The target is a CdiI immunity protein domain-containing protein from Dyella. The site is a patch of helices and loops that mixes acidic side chains, aromatic rings and glycines.

Target sequence: MGRLDQFFGGYFHQDWSEDDSSWQAVVWRYRADGMGAEAGLVAEEIVQLINRNPDDDSLAAKLNQLGCFYWPGAKDLYRAWLFEVADALR

Starting antibody Fv: VH: QVQLVQSGAEVAKPGTSVKLSCKASGYTFPNSRTQWVKQRPGQGLEWIGTIRLSDGKTGYAQKFQGKATLTADKSSKTVYMHLSSLASEDSAVYYCARNAFEGGGLRYYWGQGTSVTVSS VL: DIVMTQSHLSMSTSLGDPVSITCKASQDISNRLAWYQQKPGQSPRRLIYSASNRDIGVPDRFTGSGAGTDFTFTISSVQAEDLAVYYCQQHKQRPRTFGGGTKLEIK

Predicted structure:
Amino acid sequence: MGRLDQFFGGYFHQDWSEDDSSWQAVVWRYRADGMGAEAGLVAEEIVQLINRNPDDDSLAAKLNQLGCFYWPGAKDLYRAWLFEVADALR
Amino acid sequence: QVQLVQSGAEVAKPGTSVKLSCKASGYTFPNSRTQWVKQRPGQGLEWIGTIRLSDGKTGYAQKFQGKATLTADKSSKTVYMHLSSLASEDSAVYYCARNAFEGGGLRYYWGQGTSVTVSS
Amino acid sequence: DIVMTQSHLSMSTSLGDPVSITCKASQDISNRLAWYQQKPGQSPRRLIYSASNRDIGVPDRFTGSGAGTDFTFTISSVQAEDLAVYYCQQHKQRPRTFGGGTKLEIK
């Protein structure tokens, strides 16, 4: 099980929006659960994911494979969101 | 591999209660939620409620408030559903279900179901 | 509560033919819809989540589409093992709610 699987699949699961009011709150919970040592590494892997998937459709498909239920409103909004998530994890 | 194993069939008298269990094997994410679903014979699926394993936080459908109580034991990876004041309409199969992450993808696992029969 | 409506209680089809099952939500649920298959005597199995994403191990003949309030589940070429009841379920908000189910019968 990889870090991104644990992060997206574990924290952005099907019910995430009922437990947390925003994606920022989910990231805070990830760090609060003692994942702070992993957070910097997750941020690096998110940037690598963005770089390896320059096409919006492929990026969205990869996030779905990782178990991410966050929806930014359009596929072309995932890229900006992921940079924000990486910044929040640092 | 993740499996959800539910407790055995129950036969109970009206006015009594039963406690059903649902145990996950394998890795369980701390933030994962377990859903409970009711299915009466020959009928569709009804969502009962949800519980988070890590802290026991629950949510219920209004019609099951006071009927069902969900609890969790994090150390044994087991969630429980207590059904109180049993009546004939509580006769059903009860399922637990949750997301799991295996084999590089998202899977959704269901327990095998527990039959509850309320009879006089 | 969000009411999920499947307008057809049952549908008959022939092996190899396509079939589509529809589901309507009483309010906007974005893409937060799942499709479940329940074969006789078995637990439900989720096939599709977030309207169009297949769970791992679900054959390509099963597809889902739609957003907002109108959703469609399609089997492109029906197989004998597809005899089941199919339920839609919204996963937008609590309480989770299911459609009434559509029984697929094979002639």

Nothing here is measured: structures and outcomes alike are computed predictions. Numbering runs sequentially along each chain. Binder residues are marked VH or VL, and unmarked residues belong to the target.

VH Asn31 rests against Tyr11 and makes a backbone hydrogen bond with His13. Does VH Asn31→Arg disrupt association with the target? No, predicted association is about the same, and the starting design remains the incumbent, the best so far. Arginine keeps both contacts and pairs with Asp33, but nearby Arg29 may offset that attraction.

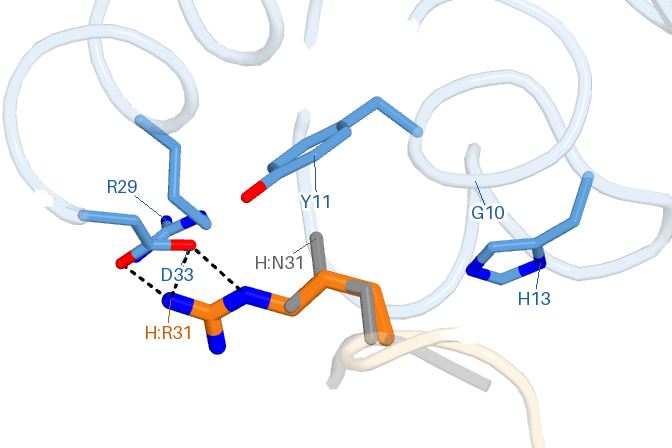
VH Asn31→Arg, old side chain gray and new orange, with the target's Tyr11, His13, Arg29 and Asp33 in blue. Each close-up shows one of several predicted models, with close polar atoms joined by dashes; a bond that most other predictions lack is treated as absent in the text.

VL Tyr49, in the framework, touches Phe69 and hydrogen-bonds to the Asn64 backbone, while VL Arg96 forms salt bridges with Asp15 and Glu18. Would you expect VL Tyr49→Asn with VL Arg96→Lys to destabilise the complex? No, the modelled complex is greatly stabilised, and this mutant becomes the incumbent. Asparagine retains the Phe69 contact; lysine keeps both bridges and lies against Glu18. Either substitution could be responsible.

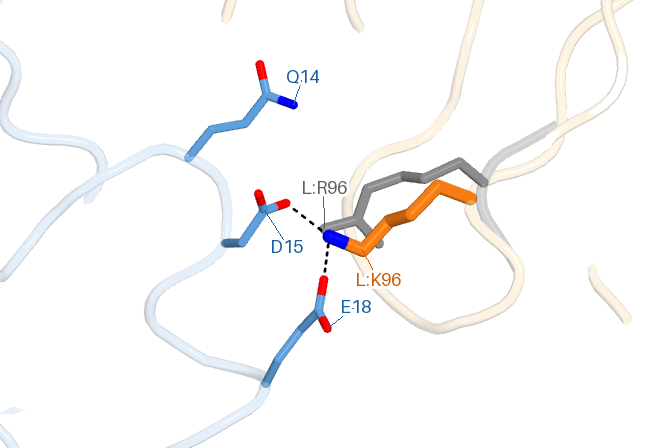
VL Arg96→Lys beside Gln14, Asp15 and Glu18.

VH Arg33 pairs with Glu18 and Asp19, and VH Arg52 with Asp19. Does VH Arg33→Ser with VH Arg52→Leu damage binding? It does; predicted binding suffers badly. Serine touches Asp15, and leucine only grazes His13 and Asp19. Losing both arginines' salt bridges to this acidic stretch is the likely cost.

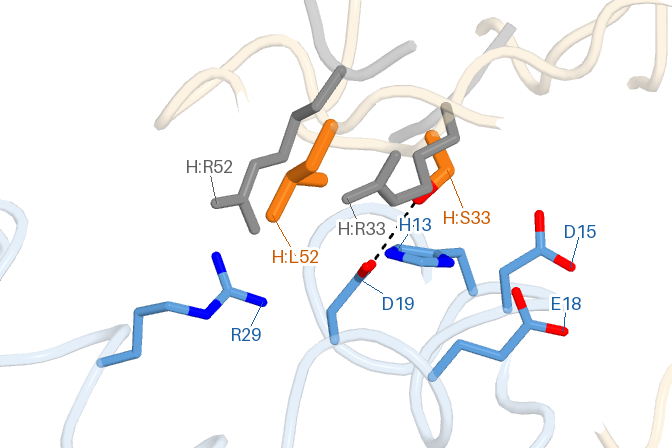
VH Arg33→Ser and VH Arg52→Leu near Asp15, Glu18 and Asp19.

VH Ser32 skims Gly10 and His13, while VH Leu106, in CDR-H3, covers Gly9 and Gly67. Does VH Ser32→Gly with VH Leu106→Gly reduce affinity? Yes, predicted affinity falls. Neither new glycine makes much contact, so lost packing and looser loops may both contribute.

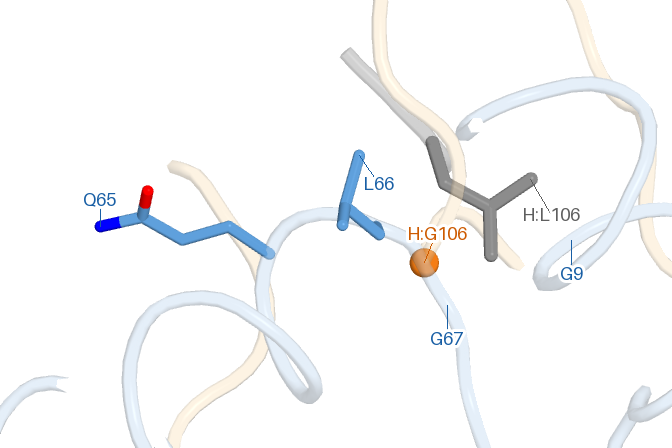
VH Leu106→Gly opposite Gly9, Gln65 and Gly67.

VH Thr50, in CDR-H2, hardly reaches Glu18. Does VH Thr50→Arg disrupt association? Yes, modelled association is severely disrupted. Arginine gains a salt bridge to Asp19, but VH Asn31 loses its hydrogen bonds with Tyr11 and His13. Accommodating the long side chain may unsettle CDR-H1.

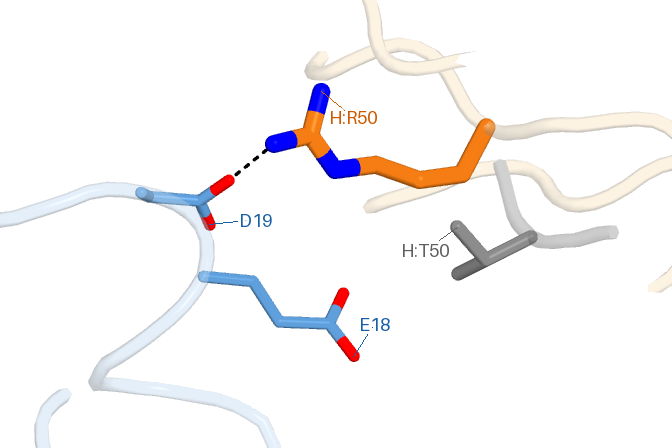
VH Thr50→Arg with Glu18 and Asp19.

VH Phe29, in CDR-H1, lies across Met1, Gly9 and Gly10. Would you expect VH Phe29→Thr to destabilise the complex? Yes, the complex is predicted to be much less stable. Threonine reaches only Gly10. Glycines leave the helix backbone exposed, and a broad ring probably covers it better than a short polar group.

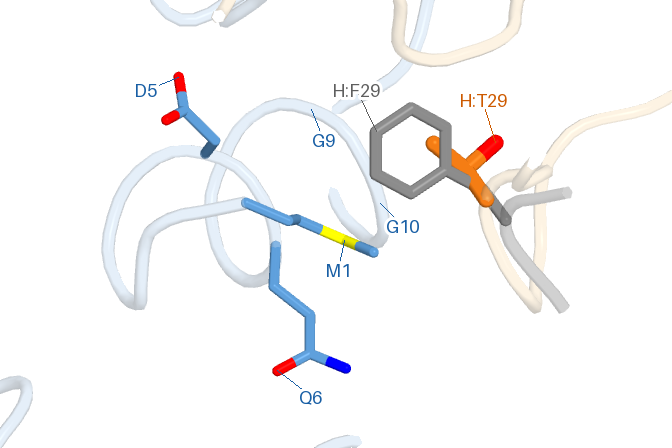
VH Phe29→Thr facing Met1, Gly9 and Gly10.

VH Phe29 and VH Leu106 both touch Gly9. Does VH Phe29→Thr damage binding when combined with VH Leu106→Tyr? It doesn't; predicted binding roughly matches the incumbent, which stays. Tyrosine lies against Asp5 and Gly9 and hydrogen-bonds to the Asp5 backbone. Since threonine alone is so costly, tyrosine appears to compensate, perhaps by returning a ring to this surface.

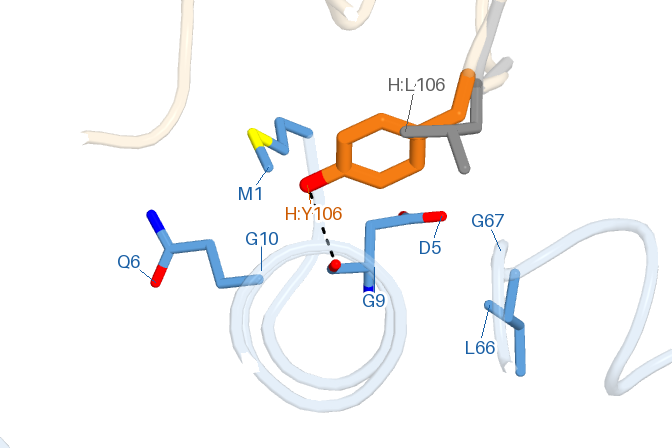
VH Leu106→Tyr near Asp5, Gly9 and Gly67.

In the incumbent, VH Asn31 hydrogen-bonds with Tyr11, His13 and Asp33. Does VH Asn31→Arg reduce affinity in this setting? No, predicted affinity rises, and the substitution is carried forward. Arginine again lies along Tyr11 and Arg29 and pairs with Asp33. Its contacts match those in the earlier, neutral mutant, so they do not explain why it helps once VL has changed.

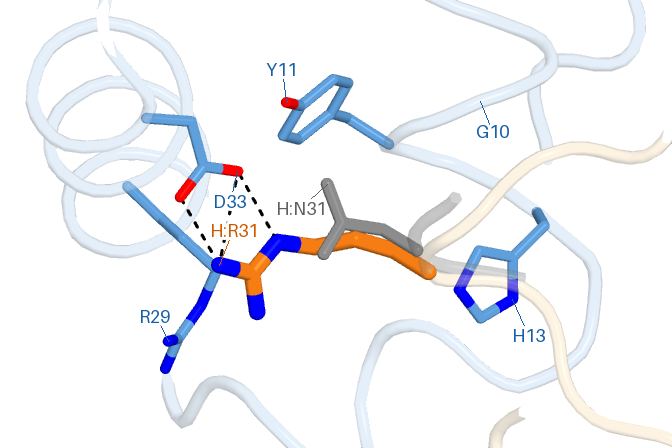
VH Asn31→Arg among Tyr11, His13, Arg29 and Asp33.

VL Asn31, in CDR-L1, leans on Trp71. Does VL Asn31→Trp disrupt association? Yes, computed association is far weaker. The new ring still touches Trp71, and the contacts offer no clear explanation.

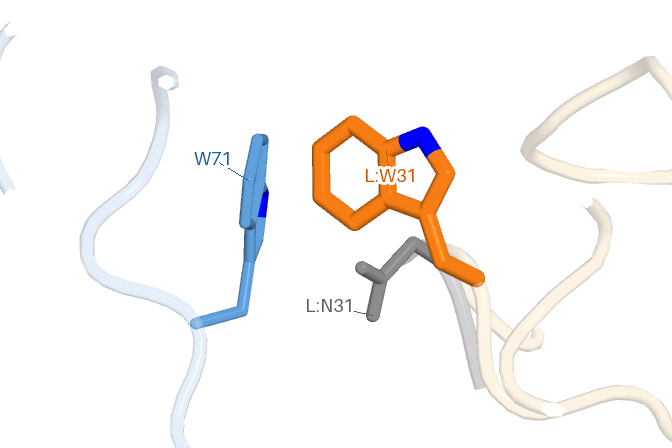
VL Asn31→Trp next to Trp71.

VH Ser32 now contacts His13, and VL Asn31 still meets Trp71. Would you expect VH Ser32→Phe with VL Asn31→Ile to destabilise the complex? Yes, the modelled complex is destabilised. Isoleucine keeps Trp71 and the new phenylalanine spans Gly10 and His13, but VH Phe29 loses Met1 and Gly9. The rings may compete for space, though isoleucine could share the blame.

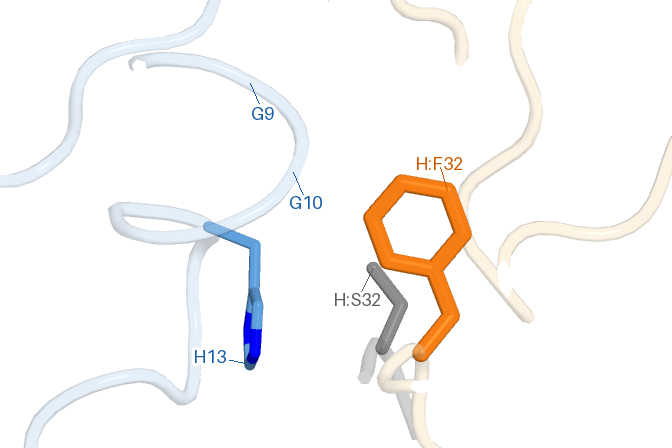
VH Ser32→Phe beside Gly9, Gly10 and His13.

VH Arg33 bridges Glu18 and Asp19, while VH Leu106 touches Gly9, Leu66 and Gly67. Does VH Arg33→Ser with VH Leu106→Asn damage binding? It does; predicted binding suffers heavily. Serine finds hydrogen bonds with both acidic residues, but asparagine makes little contact, and the binder shifts, taking VH Tyr27 and VH Phe29 off Met1. The new bonds apparently cannot replace the lost charge and packing.

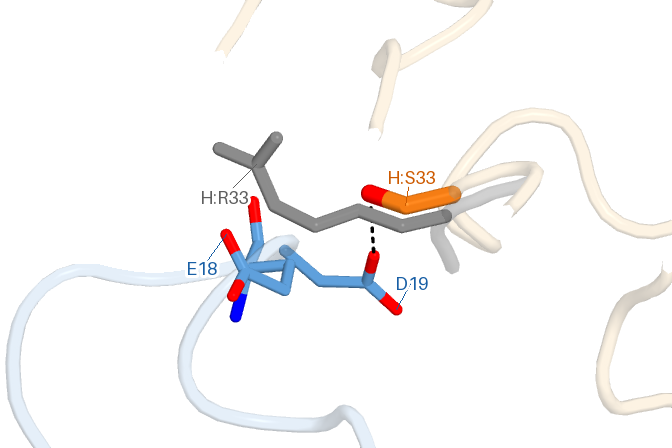
VH Arg33→Ser near Glu18 and Asp19, with the old binder overlaid on the new pose.

VH Tyr27 touches Met1, and VH Phe101 touches Met1 and Asp5. Does VH Tyr27→Phe with VH Phe101→Arg reduce affinity? Yes, predicted affinity drops sharply. VH Phe27 keeps its contact, whereas arginine pairs with Asp5 but leaves Met1. Lost hydrophobic cover is plausible, although neither substitution is tested alone.

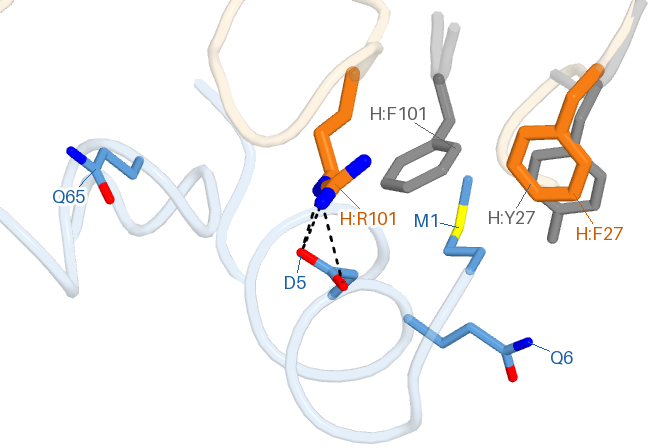
VH Tyr27→Phe and VH Phe101→Arg around Met1 and Asp5.

VL Asn49 sits against Phe69. Does the reversion VL Asn49→Tyr disrupt association? Yes, modelled association is strongly disrupted, even though tyrosine keeps Phe69 and regains its bond to the Asn64 backbone. This isolates a preference for asparagine and suggests it contributed to the earlier paired gain, but the contacts leave the cause unclear.

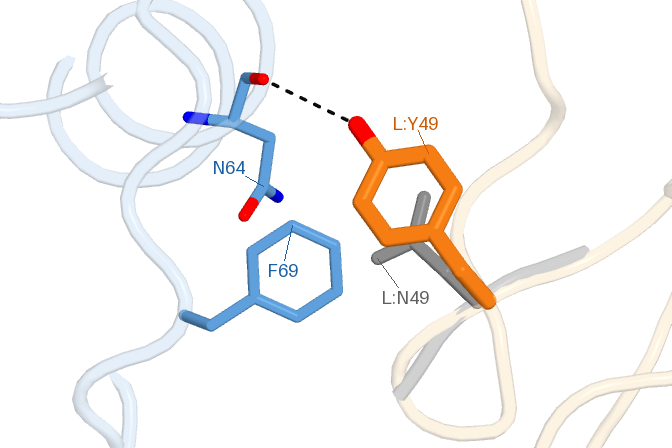
VL Asn49→Tyr with Asn64 and Phe69.

VH Gln35 hydrogen-bonds to Asp15. Would you expect VH Gln35→Glu to destabilise the complex? Yes, predicted stability declines. Glutamate has a similar shape but replaces a hydrogen-bond donor with a negative charge, which probably repels Asp15.

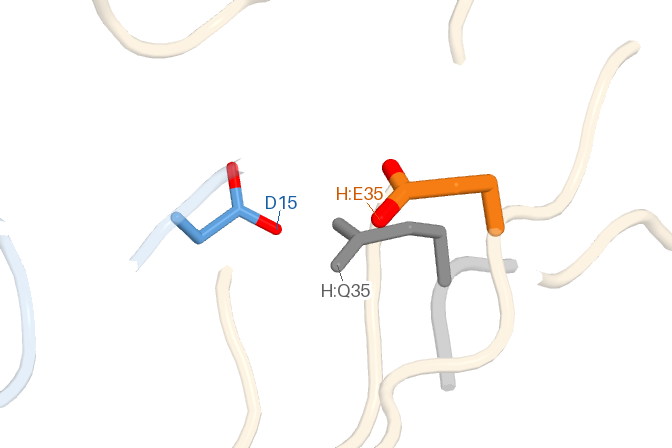
VH Gln35→Glu opposite Asp15.

VH Arg33 forms salt bridges with Glu18 and Asp19, and VL Lys96 with Asp15 and Glu18. Does VH Arg33→Tyr with VL Lys96→Asp damage binding? It doesn't; predicted binding improves, making this mutant the incumbent. Tyrosine nestles against His13, Asp15 and Asp19 and hydrogen-bonds to Asp19, while VL Arg32 and VL His91 gain bonds to Ser17 and Gln14, respectively. These gains may outweigh the lost bridges and the like charges of VL Asp96 and Asp15, but neither substitution can be credited separately.

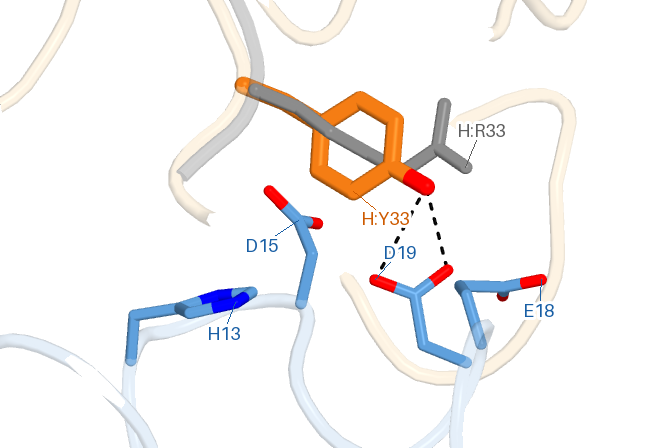
VH Arg33→Tyr among His13, Asp15, Glu18 and Asp19.

VH Phe29 covers Met1, Gly9 and Gly10, while VL Ser30 just brushes Trp71. Does VH Phe29→Leu with VL Ser30→Arg reduce affinity? Yes, computed affinity decreases. Arginine hydrogen-bonds to the Trp71 backbone, but leucine retains only Gly9. As with threonine, losing the ring is a likely cost.

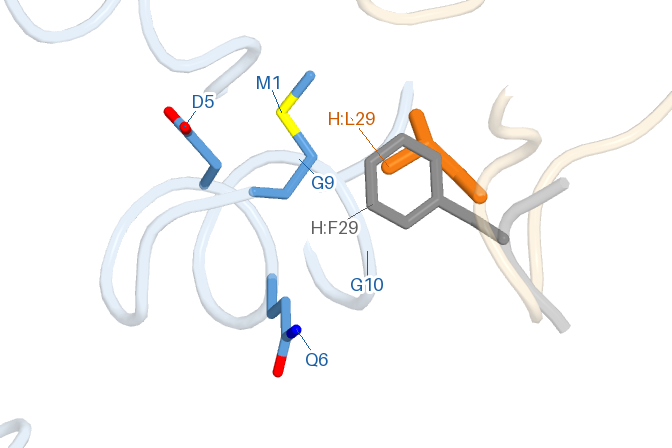
VH Phe29→Leu facing Met1, Gly9 and Gly10.

VL Asn53, in CDR-L2, rests on Asn64. Does VL Asn53→Thr disrupt association? No, predicted association is essentially unaffected, and the incumbent stays. Threonine keeps the contact and adds a hydrogen bond to Asn64, which may merely replace one with water.

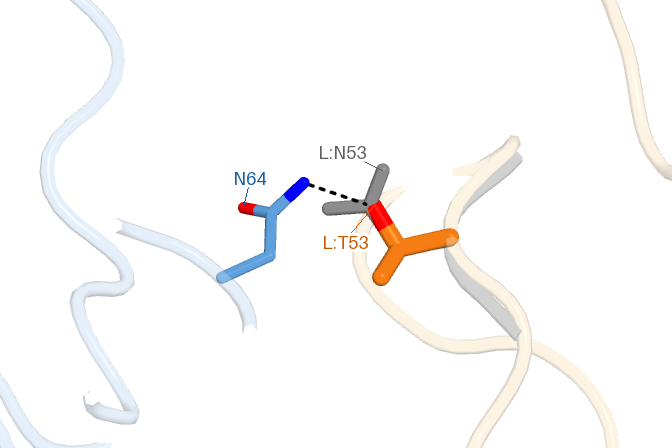
VL Asn53→Thr beside Asn64.

VL Asn49 now hydrogen-bonds to Asn64 and touches Phe69, which VL Ser50 scarcely reaches. Would you expect VL Asn49→Ile with VL Ser50→Tyr to destabilise the complex? Yes, the modelled complex is greatly destabilised. Both new residues contact Phe69, and tyrosine bonds to its backbone, but the Asn64 bond disappears. That loss or the added bulk could be responsible.

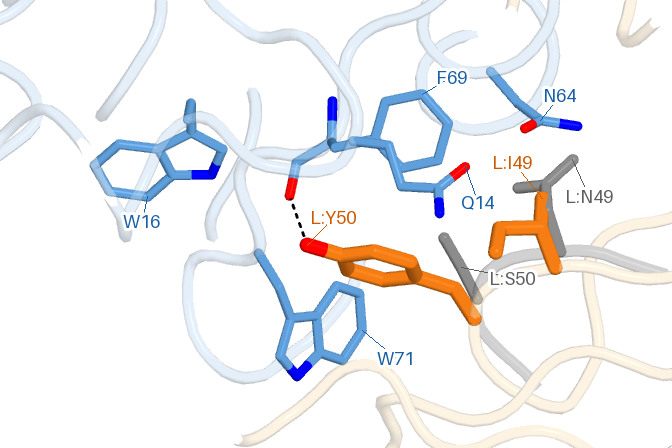
VL Asn49→Ile and VL Ser50→Tyr near Asn64, Phe69 and Trp71.

The best design overall carries VH Asn31→Arg, VH Arg33→Tyr, VL Tyr49→Asn and VL Arg96→Asp, the last by way of lysine. It is predicted to bind far better than the start, with a confidently modelled interface.

Final sequence: VH: QVQLVQSGAEVAKPGTSVKLSCKASGYTFPRSYTQWVKQRPGQGLEWIGTIRLSDGKTGYAQKFQGKATLTADKSSKTVYMHLSSLASEDSAVYYCARNAFEGGGLRYYWGQGTSVTVSS VL: DIVMTQSHLSMSTSLGDPVSITCKASQDISNRLAWYQQKPGQSPRRLINSASNRDIGVPDRFTGSGAGTDFTFTISSVQAEDLAVYYCQQHKQRPDTFGGGTKLEIK

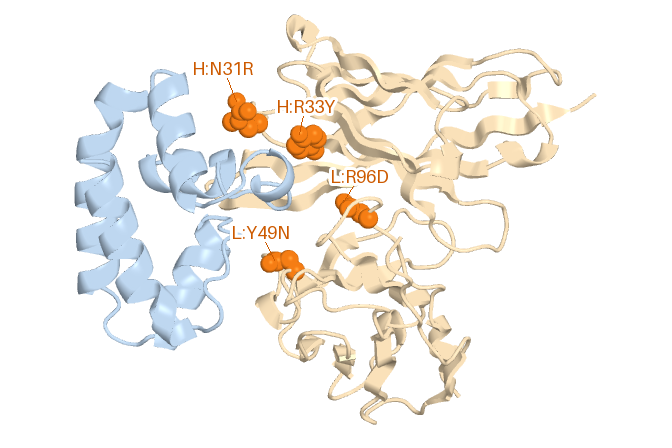
The final complex, target pale blue and binder pale orange, with side chains that differ from the start as orange spheres.

The predictions favor a binder that covers the target's Met1, Asp5, Gly9 and Gly10 with large aromatic or hydrophobic side chains. The evidence is clearest for VH Phe29, with paired substitutions supporting VH Phe101 and bulk at VH 106. They also favor small, polar VL Asn49 beside Asn64 and Phe69 and, with the altered VL, VH Arg31 reaching Asp33. Along the acidic stretch from Asp15 to Asp19, they favor VH Tyr33 together with VL Asp96, while VH Arg52, VH Lys57 and VL Arg94 supply salt bridges.

The predictions disfavor glutamate at VH 35, arginine at VH 50, tryptophan at VL 31, tyrosine at VL 49, and shortening VH 33 and VH 52 together. An added salt bridge or hydrogen bond is no guarantee of better predicted binding, especially when it comes at the expense of packing.